Design review of a minibinder against copper chaperone PCu(A)C

The target is the copper chaperone PCu(A)C from Leptospira ryugenii.

Target sequence: MLFQVILSFSCTKIQLNPENQTNAFQVRSVPEGVTLSVAYGTWAPKVKAEAKLVGIHIQDFQLVEWHESQIDERAVMRMKKVNLPLSIPPGSVFTFSPSGTHLMLLGRKRNIQKGDRLPLSFVFETGESESYEAIVE

Starting binder sequence: MTLEEILKELMELIYFHVEGIFQEPEQLEYHKKELREAVEEFEEKHNVKLYMTIRKDEDGDPVVHFELEER

All structures and binding changes here are computational predictions, and none is confirmed by measurement.

Variant 1. In silico, E19D/H31F should lower affinity for the target sharply, so the starting design remains the current lead. The binder's shorter Asp19 keeps the hydrogen bond to target His67 and adds one to His102, but no longer reaches Met79. Binder Phe31 settles against target Leu36, which the histidine only grazed, while binder Tyr15 loses its hold on target Tyr40. The losses appear to outweigh the gains, though either edit could be responsible.

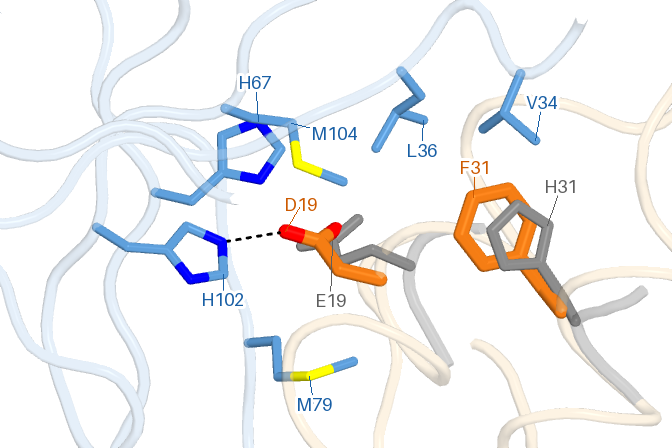
E19D/H31F near target Leu36, His67, Met79 and His102, with old side chains in gray, new ones in orange and target residues in blue. Here and below, any dashes link polar atoms that lie close in one sampled model; some don't hold up in repeat predictions, and the text doesn't count them.

Variant 2. Judged against the current lead, M11E/F66I is predicted to confer improved binding, and both edits are carried forward. Binder Glu11, in the first helix, covers the same target residues as the methionine, including Ile71 and Met77, and adds hydrogen bonds to Ser69 and the Gln70 backbone. Binder Ile66 gives up contact with target Ile71 but stays backbone-paired with Ala75. A long side chain with a polar tip may suit the mixed surface around binder position 11, but neither edit is tested alone.

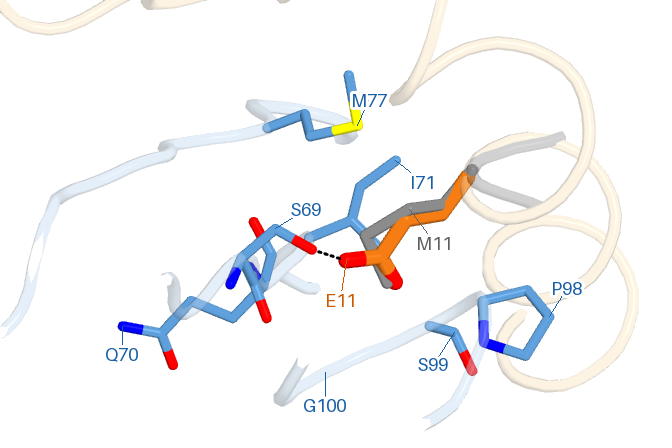
M11E beside target Ser69, Gln70, Ile71, Met77 and Ser99.

Variant 3. The modelled grip of the L7K/V63M variant on the target loosens, and both edits are dropped. Binder Lys7 still meets target Ile71 and bonds to the Asp72 backbone, but loses the leucine's contact with Ala75. Binder Met63 extends to target Val76 as well as Arg78, while binder Glu11 lets go of target Gln70. Placing a charge against the target's nonpolar Ile71 and Ala75 is a plausible cost.

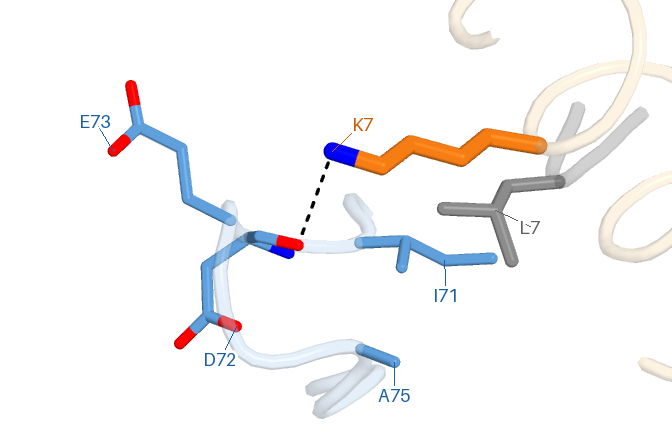
L7K beside target Ile71, Asp72, Glu73 and Ala75.

Variant 4. In silico, Q23L/Q27N should raise affinity for the target, and this variant becomes the current lead. Where binder Gln23 rested against target Leu36, Leu23 also reaches Met104, plausibly because a hydrocarbon side chain suits this greasy patch. The shorter binder Asn27 retains the hydrogen bond to the target's Gly33 backbone. New hydrogen bonds from binder Glu19 to target His102, and from binder Glu24 to the target's Leu36 backbone, may also help.

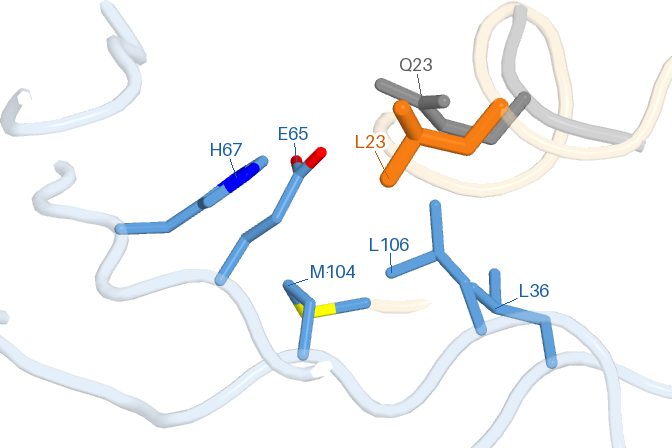
Q23L among target Leu36, His67, Met104 and Leu106.

Variant 5. Judged against the current lead, L23V/E24D is predicted to confer diminished binding and is set aside. Binder Val23 trades target Met104 for Leu106. In the binder's loop, Glu24 hydrogen-bonded to target Thr35 and the Leu36 backbone, whereas Asp24 merely lies against Leu36. Both replacements are shorter, so lost reach is a likely explanation at either site.

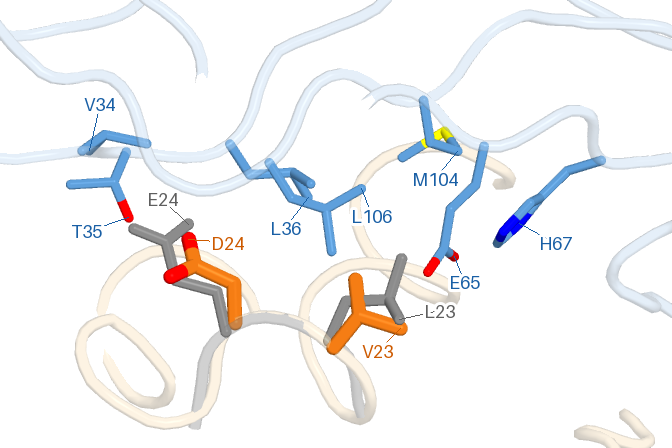
L23V/E24D near target Val34, Thr35, Leu36, Met104 and Leu106.

Variant 6. The computed grip of the E11P/V63E variant neither tightens nor loosens, so the current lead stands. Binder Pro11 has no steady contact with the target, giving up everything the glutamate made. Meanwhile, binder Glu63 gains a salt bridge with target Arg78, and binder Glu12 gains one with target Arg28. These may compensate, or the contacts of binder Glu11 may matter less than they appear to.

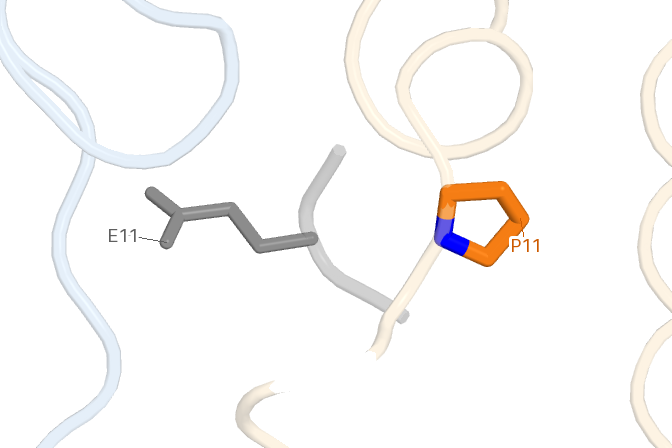
E11P with the old binder laid onto the new pose, and no target residue near enough to be drawn.

Variant 7. In silico, E12S/D61E should not appreciably alter affinity, and it is not adopted. Binder Ser12 stays against target Pro98 but loses the glutamate's hydrogen bond to Ser99. Binder Glu61 meets target Lys80 just as the aspartate did. The bond between binder Glu19 and target His102 also disappears, suggesting that neither lost hydrogen bond is essential.

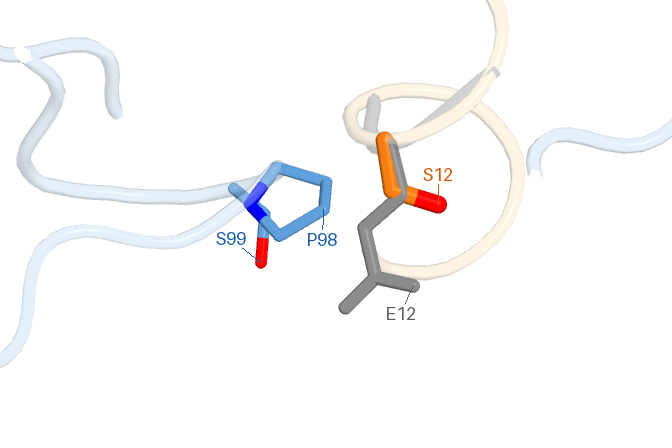
E12S beside target Pro98 and Ser99, with the old binder laid onto the new pose.

Variant 8. Judged against the current lead, L7W/E24Y is expected to confer greatly diminished binding and is discarded. Binder Tyr24 abandons the glutamate's hydrogen bonds to target Thr35 and Leu36, turning toward Leu106 and the Gly107 backbone. Binder Trp7 reaches target Met77, while nearby binder Glu11 loses contacts with target Ser69 and Gln70. Large rings may disturb the fit at both sites, but their separate costs are unknown.

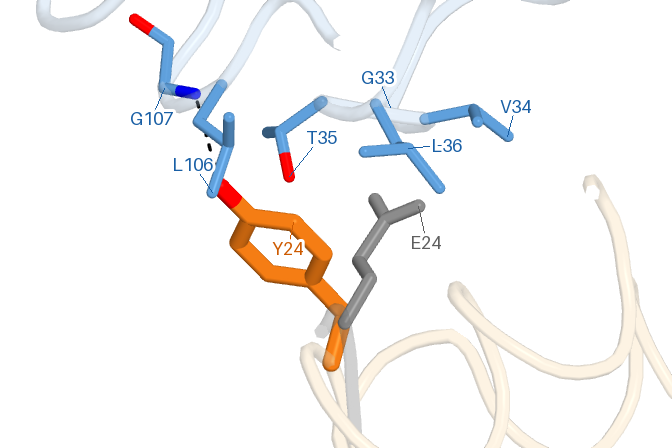
E24Y near target Thr35, Leu36, Leu106 and Gly107.

Variant 9. The predicted grip of the E26R/V64T variant is essentially unchanged, and the current lead stays. Binder residue 26 only brushes target Thr35 with either charge. Binder Thr64, similar in shape to valine, preserves both the packing and the backbone hydrogen bond with target Met77. Strand pairing uses main-chain atoms, which probably explains why a small polar replacement is tolerated.

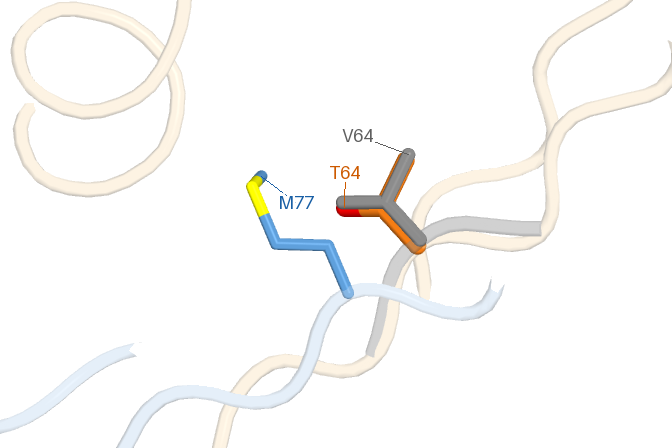
V64T beside target Met77.

Variant 10. In silico, Y15H/E24Q should leave affinity about where it is, and neither edit is kept. Binder His15 reproduces the tyrosine's hydrogen bond to target Tyr40 and adds one to the Pro98 backbone. Binder Gln24 still bonds to target Thr35, though the glutamate's bonds to the target backbone are gone. Set beside aspartate and tyrosine, this suggests that reaching target Thr35 matters more than charge at binder position 24.

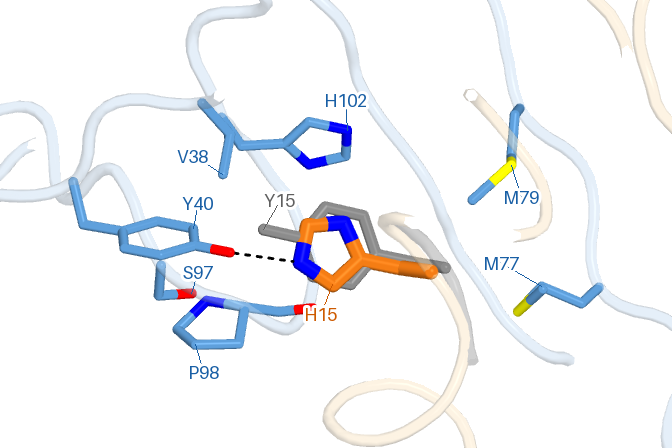
Y15H among target Tyr40, Met79, Pro98 and His102.

Variant 11. Judged against the current lead, L7V/P62Y confers no clear change in predicted binding and is left behind. Binder Val7 keeps target Ile71 and Ala75 covered, exchanging Glu73 for Met77. Binder Tyr62 pairs with the backbone of target Met79 as the proline did. A smaller aliphatic residue thus seems adequate at binder position 7, and position 62 seems not to require proline.

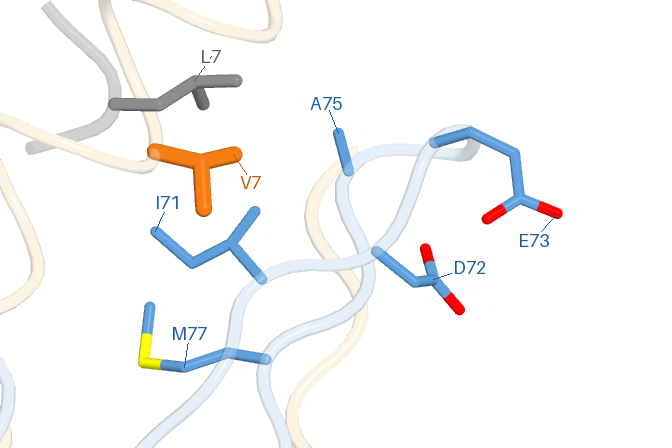
L7V near target Ile71, Glu73, Ala75 and Met77.

Variant 12. The modelled grip of the F16H/N27S variant loosens, so the current lead is retained. Binder Phe16 spans target Arg28, Val30, Leu36, Ser37, Val38 and Met104; the smaller, more polar histidine loses Val30 and Met104. Binder Ser27 forfeits the hydrogen bond to the target's Gly33 backbone, and binder Leu23 slips off target Met104. Poorer coverage of this hydrophobic surface is a likely cause, although the serine may contribute.

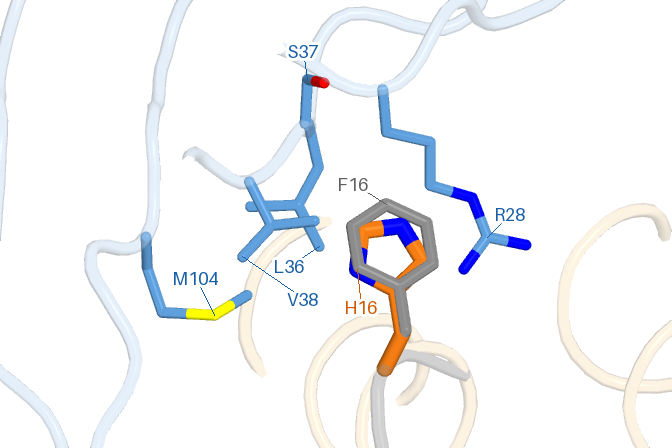
F16H near target Arg28, Leu36, Val38 and Met104, with the old binder laid onto the new pose.

Variant 13. In silico, E11K/F16Q should lower affinity for the target, and it is dropped. Despite the reversed charge, binder Lys11 keeps most of the glutamate's contacts, including the bond to target Ser69. Binder Gln16 hydrogen-bonds to target Arg28 but leaves Val30, Leu36, Ser37 and Met104, and the binder shifts on the target. Together with variant 12, this points to loss of the binder's Phe16 ring as the probable cost.

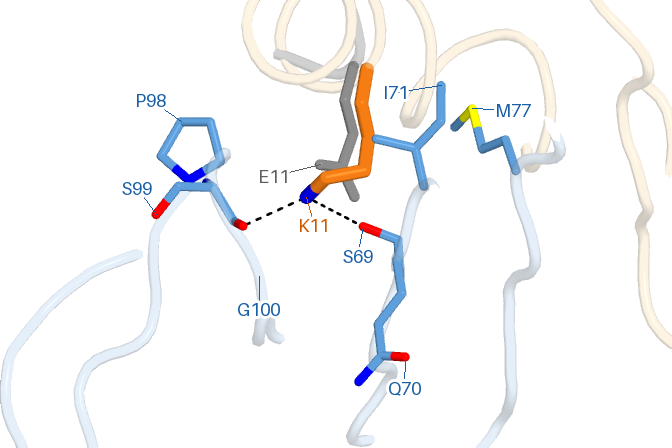
E11K beside target Ser69, Gln70, Ile71, Met77 and Ser99.

Variant 14. Judged against the current lead, L7F/K8L is predicted to confer diminished binding and goes no further. Binder Phe7 stays on target Ile71 and Ala75, while binder Leu8 loses the lysine's hydrogen bond to target Ser99 and finds no steady partner. That lost bond could explain the result. So could excess bulk at binder position 7, which would agree with the tryptophan and valine variants.

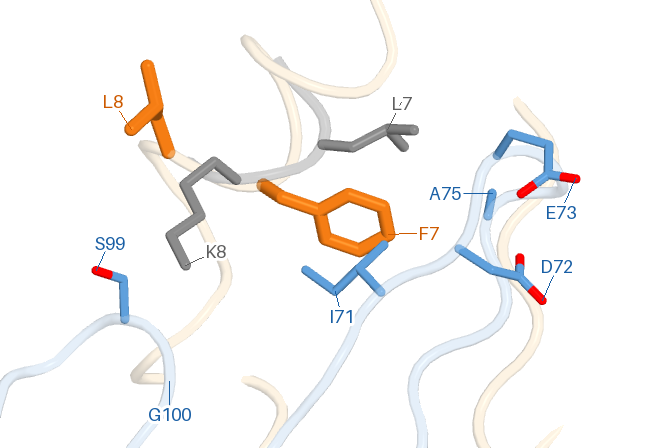
L7F/K8L near target Ile71, Ala75 and Ser99.

Variant 15. The computed grip of the L23R/V64Y variant loosens greatly, and both edits are rejected. Binder Arg23 forms a salt bridge with target Glu65 and touches Leu106, but vacates the leucine's place on Leu36 and Met104. Binder Tyr64 keeps its backbone pairing with target Met77. The new charge pair apparently cannot make up for the lost hydrophobic contact, though the tyrosine's bulk may also hurt.

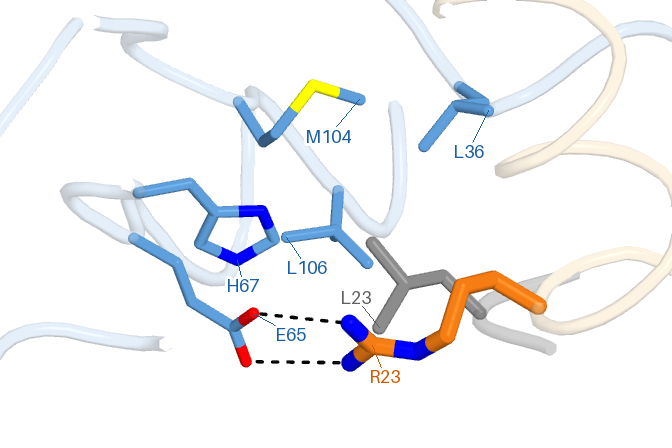
L23R among target Leu36, Glu65, Met104 and Leu106.

Variant 16. In silico, D61E/V63I should not alter affinity to any clear degree, so the current lead holds. Binder Glu61 again lies against target Lys80, and binder Ile63 adds target Val76 to the valine's contact with Arg78. Both edits preserve the chemistry of their positions, and the extra contact seems to be worth little.

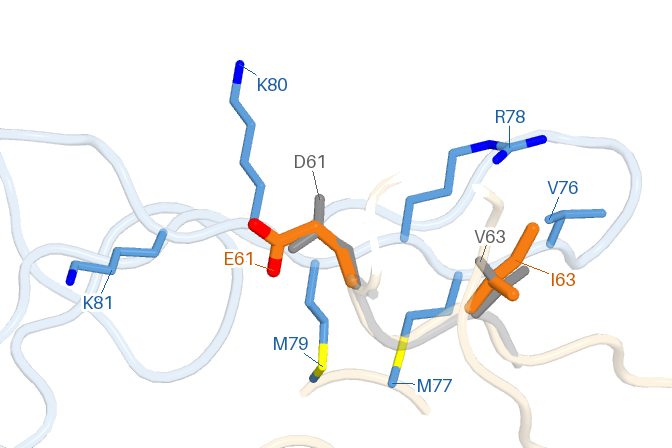
D61E/V63I alongside target Val76, Arg78 and Lys80.

Variant 17. Judged against the current lead, L3K/N27L is expected to confer no real change in binding and is not taken up. Binder residue 3 only skims target Glu73, whether leucine or lysine. Binder Leu27 loses the hydrogen bond to the target's Gly33 backbone but remains against Val34. That bond therefore looks dispensable, which strengthens the case against F16H in variant 12.

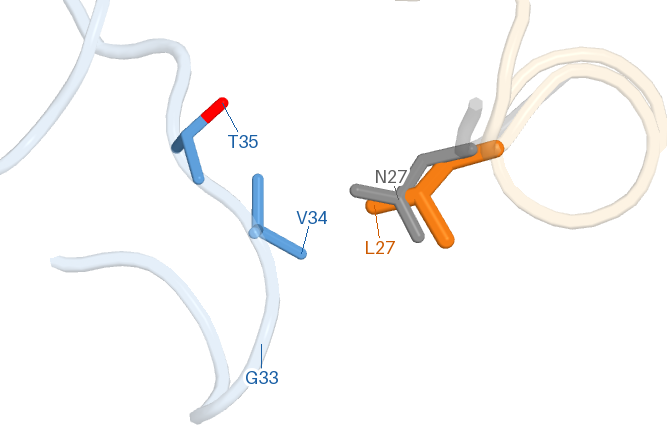
N27L beside target Gly33, Val34 and Thr35.

Variant 18. The predicted grip of the V64A/H65G variant neither tightens nor loosens, leaving the current lead in place. Binder Ala64 still touches target Met77 and bonds to its backbone, while binder Gly65 gives up the histidine's contact with target Val76. Tolerance of so much trimming suggests that this part of the binder strand relies mainly on backbone pairing.

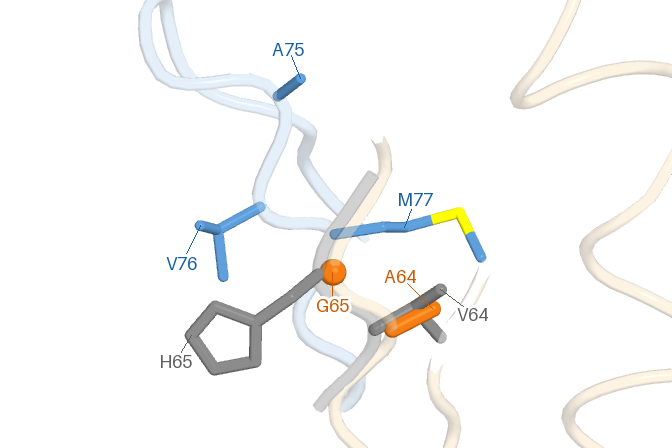
V64A/H65G alongside target Ala75, Val76 and Met77.

Variant 19. In silico, E4M/Y15M should raise affinity for the target, and both edits join the current lead. Binder Met4 rests on target Asp72 and Glu73, where the glutamate had no steady contact and may have been repelled. Binder Met15 sacrifices the hydrogen bond to target Tyr40, yet keeps the tyrosine's packing partners and adds target Met77 and Met79. A flexible nonpolar chain may fit these methionines better, but the gain cannot be assigned to one edit.

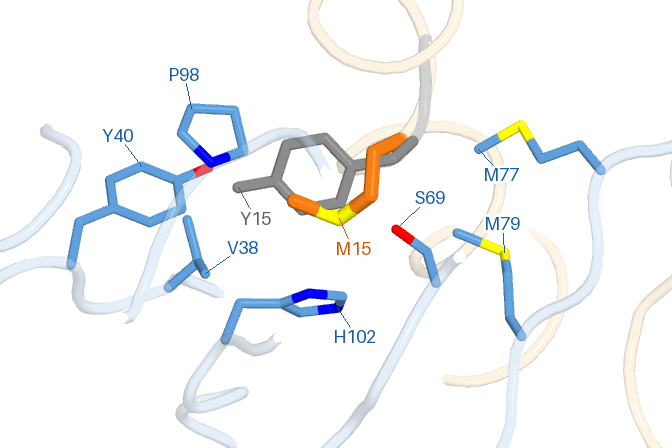
Y15M among target Tyr40, Met77, Met79, Pro98 and His102.

The best design overall is variant 19, which carries E4M/M11E/Y15M/Q23L/Q27N/F66I. It is predicted to bind far better than the starting design, and its interface is modelled with confidence.

Final binder sequence: MTLMEILKELEELIMFHVEGIFLEPENLEYHKKELREAVEEFEEKHNVKLYMTIRKDEDGDPVVHIELEER

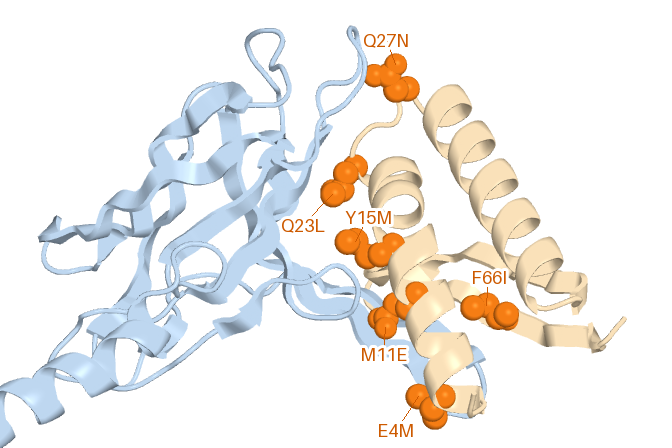
The whole final complex, with the target in pale blue, the binder in pale orange and side chains that differ from the start as orange spheres.

The predictions favor a binder helix that covers the target's exposed hydrophobic residues, although paired edits make each positional preference an inference. On the binder, that means Phe16 over target Val30, Leu36, Val38 and Met104, Leu23 against target Leu36 and Met104, and Met15 reaching target Met77 and Met79. Binder position 7 suits a modest aliphatic side chain against target Ile71 and Ala75, and position 4 may prefer an uncharged one beside target Asp72 and Glu73.

Around this core, they favor polar side chains with enough reach: binder Glu19 at target His67, and glutamate or glutamine at binder position 24 for target Thr35. Binder Lys8 at target Ser99 may be worth keeping, whereas binder Glu11 fits well but appears replaceable. Binder residues 62, 64 and 66 pair through their backbones with target Met79, Met77 and Ala75, and this strand accepts varied side chains.

The changes to avoid are those that accompany weaker predicted binding: lysine or aromatic rings at binder position 7, polar replacements for Phe16, shortening at 19, 23 or 24, arginine at 23, and tyrosine at 24 or possibly 64. Above all, the predictions favor keeping the hydrophobic core covered over trading any of it for a new hydrogen bond or salt bridge.